Reading a nanobody interface on an Ecp2 domain protein

The surface this nanobody covers combines exposed strands, a neighbouring helix bearing acidic and basic side chains, and nearby loops. It belongs to an Ecp2 effector protein domain-containing protein from the Botryosphaeriaceae fungi. All structures and outcomes here are computed, so "better" and "worse" reflect predictions, not measured affinities.

Target sequence: MKFFSSAITAAVFGLTVSSAVAAPTNSDASLDIEKRVDCVANAAIIRKWSEDALTRYRVAFSITRQDIDSDTFGQSCSEFGGDAITRCSAINNNIACYHSAADQSWVVDNNQVAGVGDSVEDCVIAAFRDKLASKWGCHV

Starting nanobody: QVQLQESGGGLVQAGGSLRLSCAASGSVSSNAMWTWYRQAPGKQREWVATMLSNGKTFYASSVEGRFTLSRDNAKNTVYLQMNSLKPEDTAVYYCNLYSSSGHYWGQGTQVTVSS

Predicted starting complex, target first:
Amino acid sequence: MKFFSSAITAAVFGLTVSSAVAAPTNSDASLDIEKRVDCVANAAIIRKWSEDALTRYRVAFSITRQDIDSDTFGQSCSEFGGDAITRCSAINNNIACYHSAADQSWVVDNNQVAGVGDSVEDCVIAAFRDKLASKWGCHV
Amino acid sequence: QVQLQESGGGLVQAGGSLRLSCAASGSVSSNAMWTWYRQAPGKQREWVATMLSNGKTFYASSVEGRFTLSRDNAKNTVYLQMNSLKPEDTAVYYCNLYSSSGHYWGQGTQVTVSS
């Protein structure tokens, strides 16, 4: 049986795959998810407070497309942190993800070491925003 | 490519008001997200206010009730109205834009509040 190689176009818009053949199978060439022209991924600090030697942040996150179930979208909180923690000199501490009725948004509450400055959190948020954009086919 | 230009900073007496502007050159979506930060001498940069893509605004507790964000989409500009200014508000103020074309910072505008 011969496997097929797919031509993969790597563009600013991205490319991802699943596989194909004779079988089958399998299947699929990976294809990048085309970015939706009208979708933007958002994540930003909306609240900040002190907790002992930590600064706690509430980060709102959203996408502007309307066709995704809210609870399904909210599971995107698992993208928060990851490899960005080391790169940003951040910590990954006490993560809480929920839909906040008061803020009318999905939020991720998280900590950083007090005194390191809000730029550390902003670095983590930028990475999170990029992951949201990639996951949902949106722009940042 | 987008460039941001802040303006409206200056010297003001405590209790006074200033309005900062942050104008973007280039194409900016009406759904862009805007954030203000500030940095006082010898201190870390701190978050001041956020306008999300849907237009909702949020403020750090130290400025809530005194500062107001607004935007003019026709001019690609966001404004920070600063009322009841205190010496503690003295800092360089930076605007920050997230848009479909990228993530951008302004060069900053100085605000000095004398007692």
């Amino acid at each position: 049986m011969k496997f097929f190689s797919s031509a993969i176009t790597a563009a600013v818009f991205g490319l991802t795959v699943s596989s194909a053949v004779a079988a089958p199978t399998n299947s699929d060439a990976s294809l990048d998810i085309e970015k939706r022209v009208d979708c933007v991924a958002n994540a930003a600090i909306i609240r900040k407070w002190s907790e002992d030697a930590l600064t706690r942040y509430r980060v709102a996150f959203s996408i502007t497309r309307q066709d995704i179930d809210s609870d399904t979208f909210g599971q995107s909180c698992s993208e928060f942190g990851g490899d960005a923690i080391t790169r940003c000199s951040a910590i990954n501490n006490n993560i809480a993800c929920y839909h906040s009725a008061a803020d009318q948004s999905w939020v991720v509450d998280n900590n950083q070491v007090a005194g390191v400055g809000d730029s550390v959190e902003d670095c983590v948020i930028a990475a999170f925003r990029d992951k949201l954009a990639s996951k949902w086919g949106c722009h940042v | 490519q987008v460039q941001l230009q802040e303006s409206g900073g200056g010297l003001v007496q405590a209790g006074g008001s200033l309005r900062l502007s942050c104008a973007a050159s280039g194409s900016v979506s009406s759904n862009a997200m805007w954030t203000w930060y500030r940095q006082a001498p010898g201190k870390q940069r701190e978050w001041v206010a956020t306008m999300l893509s849907n237009g909702k605004t949020f403020y750090a507790s130290s400025v809530e009730g005194r500062f107001t964000l607004s935007r003019d989409n026709a001019k690609n500009t966001v404004y920070l109205q600063m009322n009841s200014l205190k010496p503690e508000d003295t800092a360089v103020y930076y605007c920050n834009l997230y848009s479909s074309s990228g993530h951008y910072w302004g060069q900053g505008t100085q605000v000095t509040v004398s007692s």

Numbering runs sequentially along each chain, not by an antibody scheme. Mutations are always in the binder, and each variant is built on and compared with the current lead, initially the starting nanobody.

1. Tyr98His changes a residue in CDR3, the third binding loop, that rests against the target's Arg129. Binding after this mutation is predicted to improve. Histidine keeps that contact and also reaches the target's Val140, so the smaller ring may fit these surroundings better. This variant becomes the current lead.

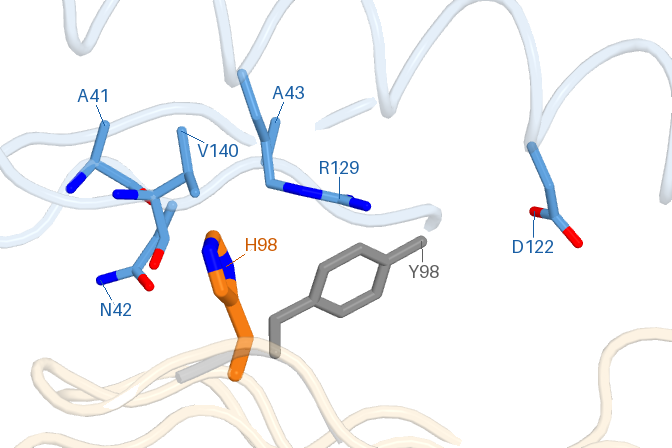
Tyr98His near target Arg129 and Val140, with the old side chain gray, the new one orange and target residues blue. Only one of the repeated predictions is pictured each time, with dashes for its possible hydrogen bonds; a bond that most other predictions lack is treated as absent in the text.

2. Leu52Gln replaces a CDR2 residue lying against the target's Ile46 and Ala60, while Ser100Thr alters a CDR3 residue grazing its Val40 and His139. With both, the binder is expected to bind far less tightly. It docks differently, with Gln52 meeting the target's Val40 and Val140 and hydrogen-bonding to its Ala41 backbone. Losing leucine's hydrophobic contact could be responsible, but neither mutation is isolated.

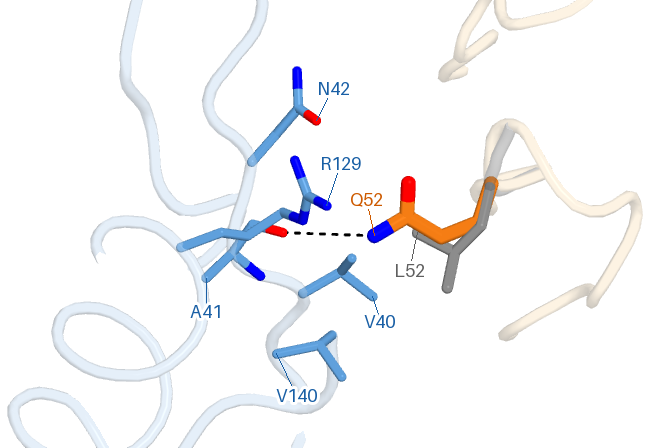
Leu52Gln near target Val40, Ala41 and Val140, with the old binder laid onto the new pose.

3. Ser100Glu changes only the serine that grazes the target's Val40 and His139. Owing to this mutation, the modelled complex weakens. Glutamate also brushes the target's Val37 and Val140 but forms no salt bridge, so its charge may sit poorly among these valines.

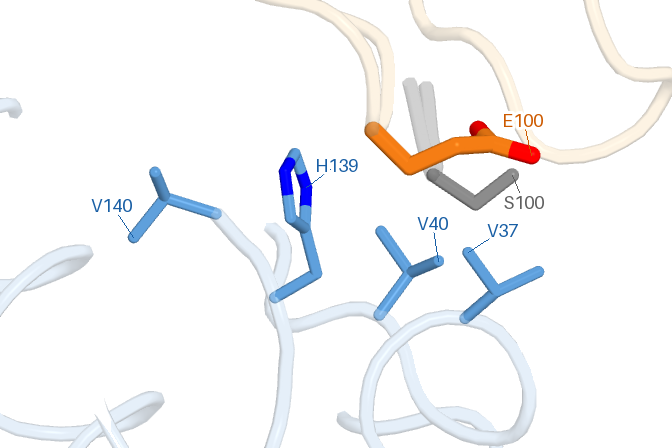
Ser100Glu beside target Val37, Val40, His139 and Val140.

4. Phe58Ala removes a CDR2 ring that leans on the target's Ile46 and Asp103, and Ser100Ile again replaces the lightly touching serine. Calculations indicate that the pair strongly disfavors complex formation. The binder adopts another pose, with Ala58 skimming the target's Ala53 and Leu54 and Ile100 making no lasting contact. Either mutation could be the cause.

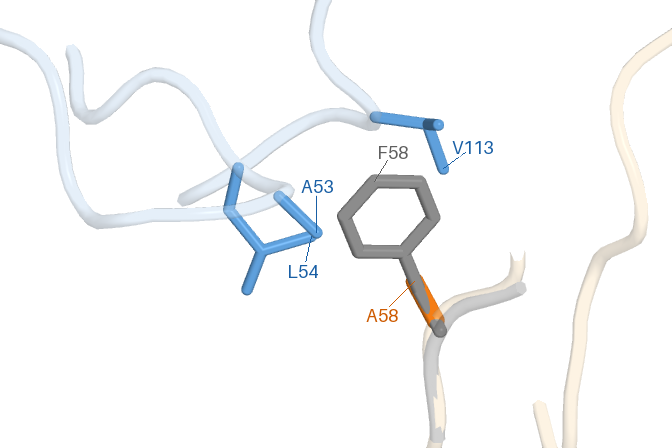
Phe58Ala near target Ala53 and Leu54, with the old binder laid onto the new pose.

5. Next is Gly102Leu, at a CDR3 position just within reach of the target's Val140. Predicted binding worsens sharply, and the model cannot place the binder reliably. Glycine allows backbone angles that other residues resist, so the loop may need its flexibility or simply lack room for leucine.

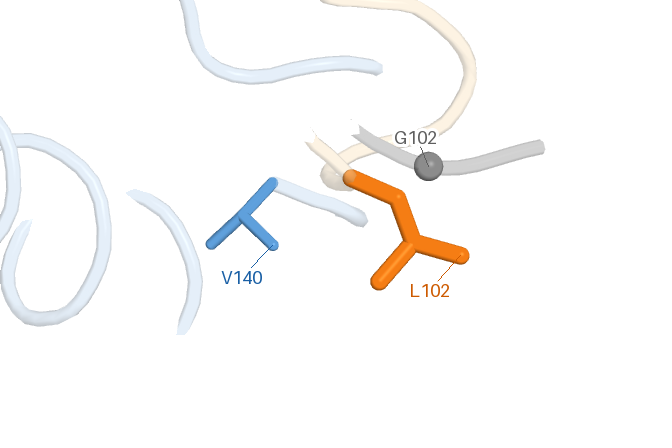
Gly102Leu near target Val140, with the variant laid onto the lead's pose.

6. Met33Leu changes a CDR1 residue lying along the target's Asn42, Ala43 and Ala44, and Thr50Leu changes a CDR2 residue hydrogen-bonded to its Ile45 backbone. Binding after these mutations is predicted to fall greatly. No dependable pose emerges. Leucine cannot supply threonine's side-chain hydrogen bond, and it branches where methionine does not, so either change might disturb the fit.

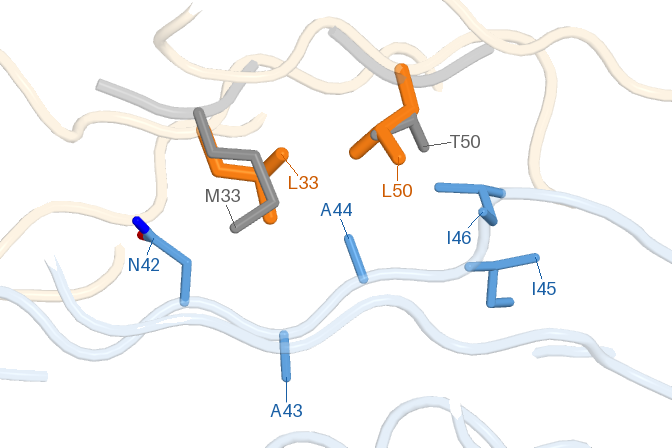
Met33Leu and Thr50Leu beside target Asn42 to Ile46, with the variant laid onto the lead's pose.

7. Asn54Phe puts a ring at a CDR2 position that only brushes the target's Gln104. With it, the binder is expected to bind much less tightly. Phe54 finds no steady partner, and the binder's His98 loses the target's Val140. These small contact changes do not explain so large a drop.

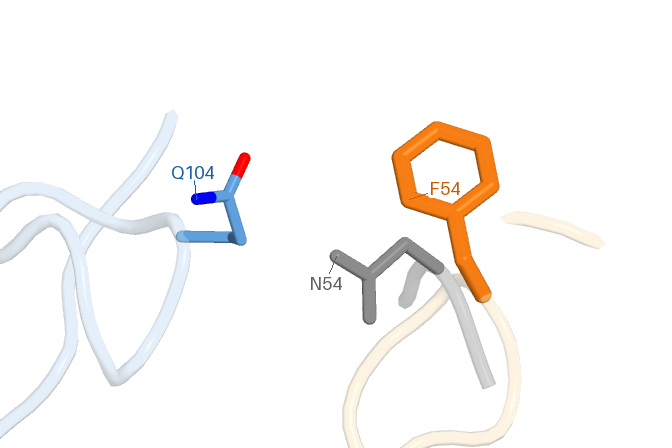
Asn54Phe near target Gln104.

8. Met33Phe replaces the methionine along the target's Asn42 to Ala44, and His103Arg changes a CDR3 residue in faint contact with its Arg129. Owing to the pair, the modelled complex strengthens. The pose shifts, and Phe33 keeps methionine's partners while adding the target's Ala60; Arg103 has no consistent contact. A broad ring plausibly covers these small side chains well, although the credit cannot be divided. Both mutations enter the current lead.

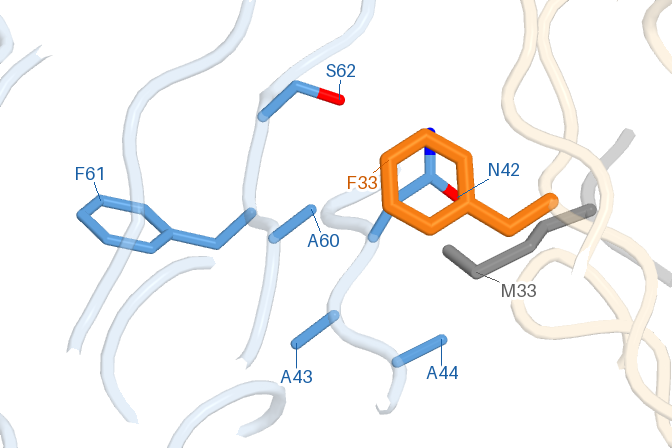
Met33Phe beside target Asn42, Ala43, Ala44 and Ala60.

9. Phe58Leu exchanges the ring against the target's Ile46 and Asp103 for a branched hydrophobic side chain. Calculations indicate that this strongly disfavors complex formation. The binder no longer settles into a credible pose, suggesting that hydrophobicity alone cannot replace the ring's flat shape.

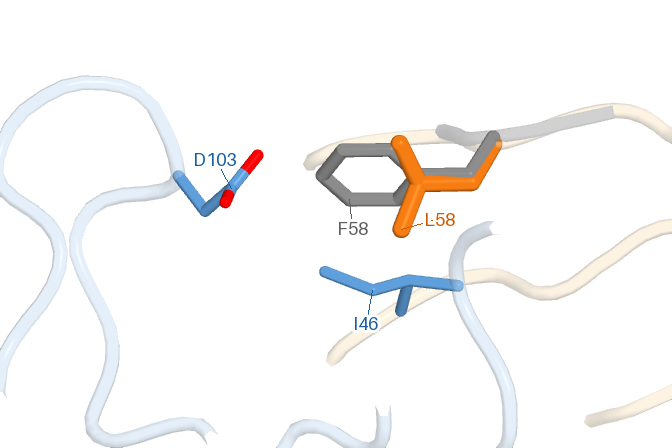
Phe58Leu near target Ile46 and Asp103, with the variant laid onto the lead's pose.

10. His98Tyr restores the original residue, replacing a histidine that now touches the target's Asn42 and Arg129 and hydrogen-bonds to the latter. Predicted binding improves. Tyr98 rests against Arg129, to which the binder's Ser99 gains a backbone hydrogen bond. Phe33 gains a backbone hydrogen bond to the target's Asn42 and trades its Ala43 contact for Ser62. The reversal of variant 1 suggests that the best ring here depends on the mutations at 33 and 103. This becomes the current lead.

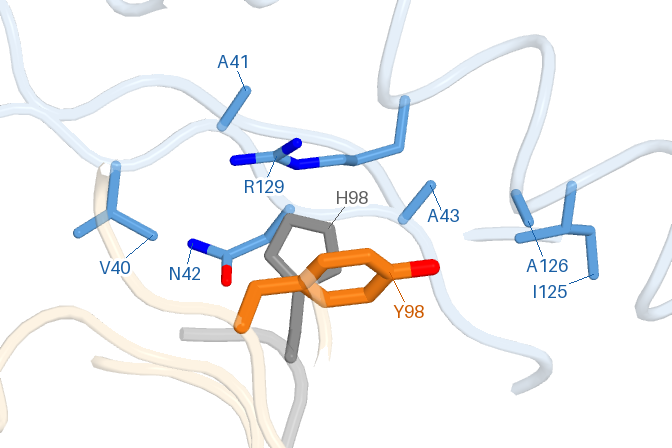
His98Tyr near target Asn42, Ile125, Ala126 and Arg129.

11. Phe58Asn puts a small amide in place of the ring against the target's Ile46 and Asp103. Binding after this mutation is predicted to decline. Asn58 keeps Ile46 but loses Asp103. Farther away, the lead's salt bridge from binder Arg103 to target Asp122 disappears, as does the hydrogen bond from binder Ser100 to the target's Val37 backbone. The ring may therefore help seat the whole binder.

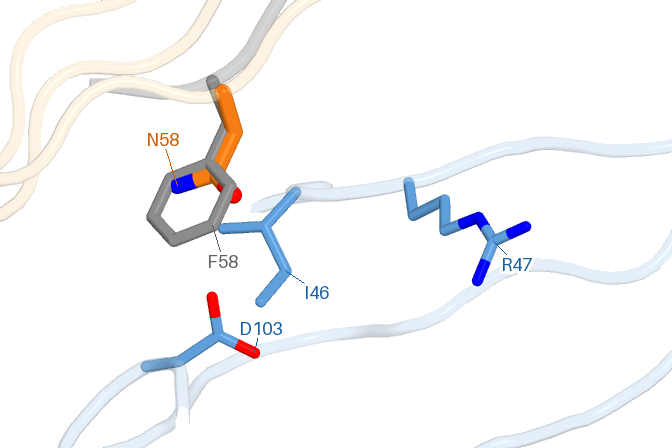
Phe58Asn beside target Ile46, Arg47 and Asp103.

12. Ser29Thr adds a methyl group to a CDR1 residue hydrogen-bonded to the target's Asp38. With it, the binder is expected to bind about as tightly. Thr29 gives up that bond and merely skims the target's Val40, suggesting that the bond contributes little. The current lead keeps serine.

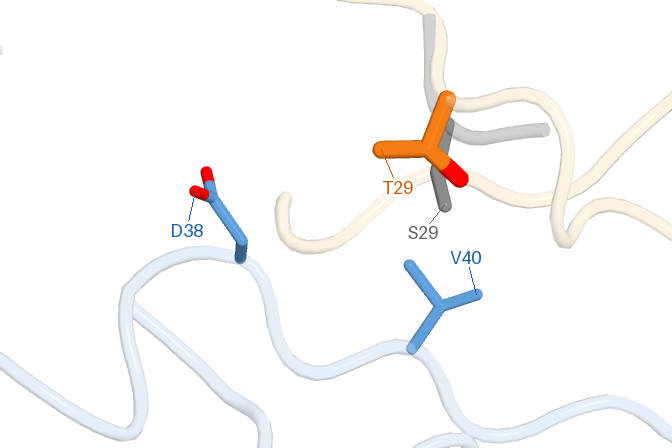
Ser29Thr near target Asp38 and Val40.

13. Ala32Gln enlarges a CDR1 residue grazing the target's Val40 and Asn42, while Tyr98Phe removes the hydroxyl from the ring against its Arg129. Owing to the pair, the modelled complex weakens greatly. Phe98 still meets Arg129 and Gln32 brushes the target's Val140, but hydrogen bonds from binder Phe33 to target Asn42 and binder Trp47 to target Ile45 vanish. Crowding at 32 or the missing hydroxyl could be responsible.

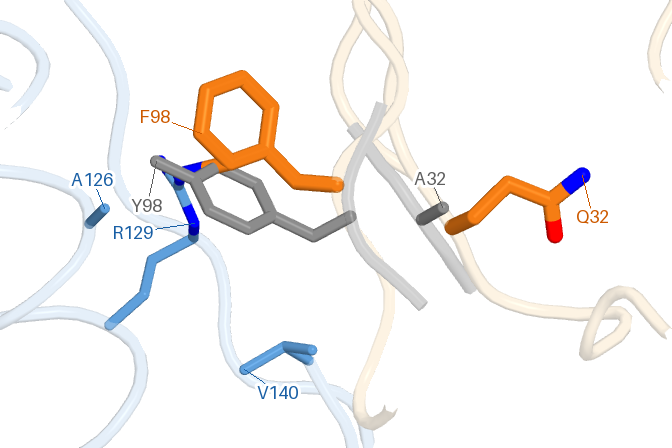
Tyr98Phe and Ala32Gln near target Ala126, Arg129 and Val140, with the old binder laid onto the new pose.

14. Phe33Ser removes the ring spanning the target's Asn42, Ala60, Phe61 and Ser62. Calculations indicate that this strongly disfavors complex formation. Ser33 hydrogen-bonds to Asn42 but leaves the rest uncovered, and the binder's Trp47 and Thr50 lose interactions with the target's Ile45 and Ile46, respectively. A polar bond apparently cannot replace broad packing here.

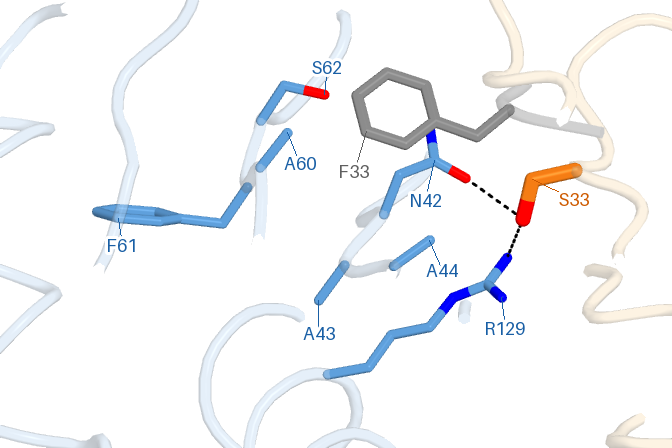
Phe33Ser beside target Asn42, Ala60, Phe61 and Ser62.

15. Arg103Pro replaces the arginine that forms a salt bridge with the target's Asp122. Predicted binding worsens. Pro103 only grazes the target's Arg129, and the binder's Ser100 loses its bond to the target's Val37. The lost charge pair probably matters, though proline may also distort the loop.

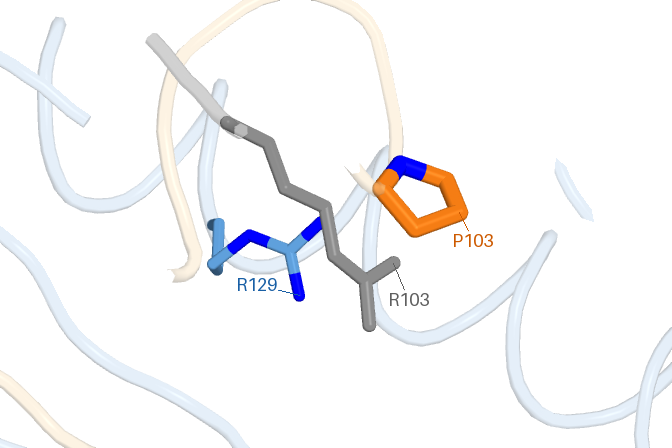
Arg103Pro near target Arg129, with the old binder laid onto the new pose.

16. Ser27Arg changes a CDR1 residue with no regular target contact, and Phe33Leu replaces the ring over the target's Asn42 and Ala60 to Ser62. Binding after these mutations is predicted to drop steeply. Arg27 finds no stable partner, while Leu33 touches the target's Asn42 and Ala44 but misses Ala60 to Ser62. Reduced coverage would agree with variant 14, although Arg27 cannot be excluded as a cause.

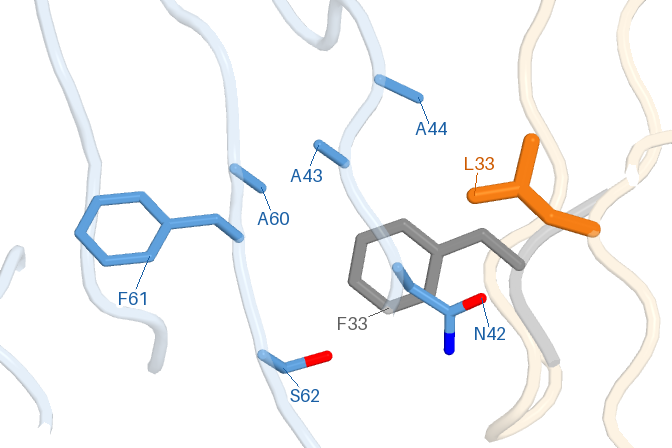
Phe33Leu beside target Asn42, Ala44 and Ala60 to Ser62.

17. Ser29Asn offers an amide in place of the hydroxyl bonded to the target's Asp38. With it, the binder is expected to bind roughly as tightly. Asn29 lies against the target's Val40 instead, again suggesting that the hydrogen bond is dispensable. The current lead stays.

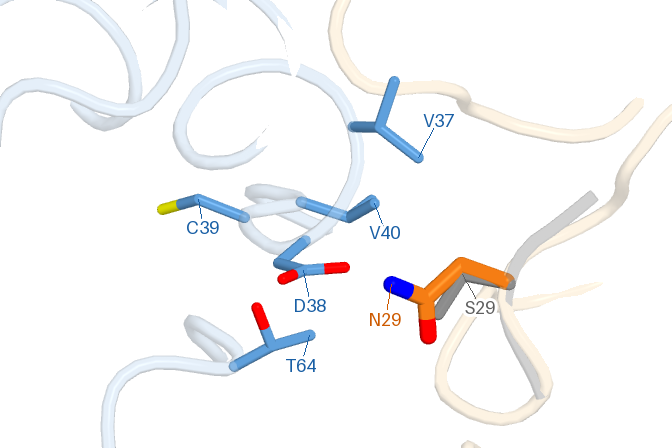
Ser29Asn near target Asp38 and Val40.

18. Asn54Tyr replaces the asparagine that brushes the target's Gln104. The modelled complex stays about as strong as before, and the mutation is not kept. Tyr54 likewise only skims Gln104. Its hydroxyl may make it more comfortable near solvent than the phenylalanine of variant 7, but the two were tested on different leads.

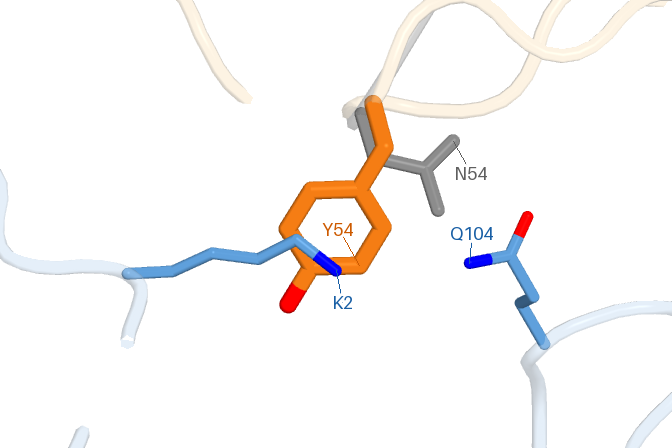
Asn54Tyr near target Lys2 and Gln104.

The best design overall is variant 10, which differs from the start only by Met33Phe and His103Arg. It is predicted to bind far better than the starting nanobody, with a confidently modelled interface.

Final nanobody: QVQLQESGGGLVQAGGSLRLSCAASGSVSSNAFWTWYRQAPGKQREWVATMLSNGKTFYASSVEGRFTLSRDNAKNTVYLQMNSLKPEDTAVYYCNLYSSSGRYWGQGTQVTVSS

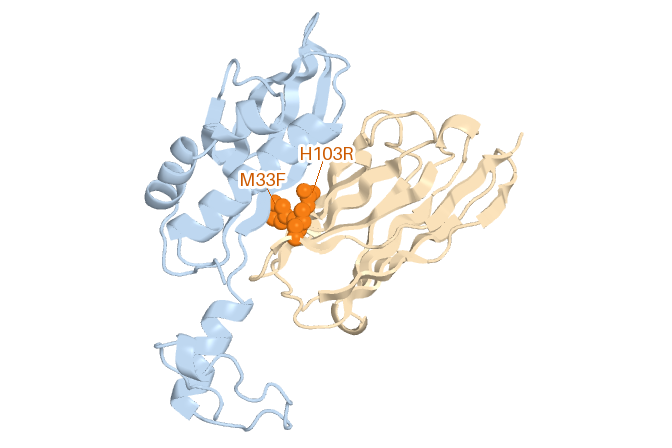
The final complex, with the target pale blue, the binder pale orange and the side chains at Met33Phe and His103Arg as orange spheres.

On this target, the predictions favor aromatic coverage of the strands: binder Phe33 over the target's Asn42 and Ala60 to Ser62, and binder Phe58 against its Ile46 and Asp103. At the helix, they favor a positive Arg103 opposite the target's Asp122 and, in this background, Tyr98 against its Arg129.

The binder's Tyr37 and Arg45 also engage target Asp122, its Trp47 and Thr50 hydrogen-bond to the target's Ile45 backbone, and its Leu52 meets target Ala60. None of these binder residues was mutated alone, so their individual importance is uncertain.

The predictions also favor keeping the small Ser100 and Gly102, while position 29 accepts serine, threonine or asparagine. They argue against shrinking the rings at 33 and 58, and against glutamate at 100, leucine at 102, proline at 103 and phenylalanine at 54.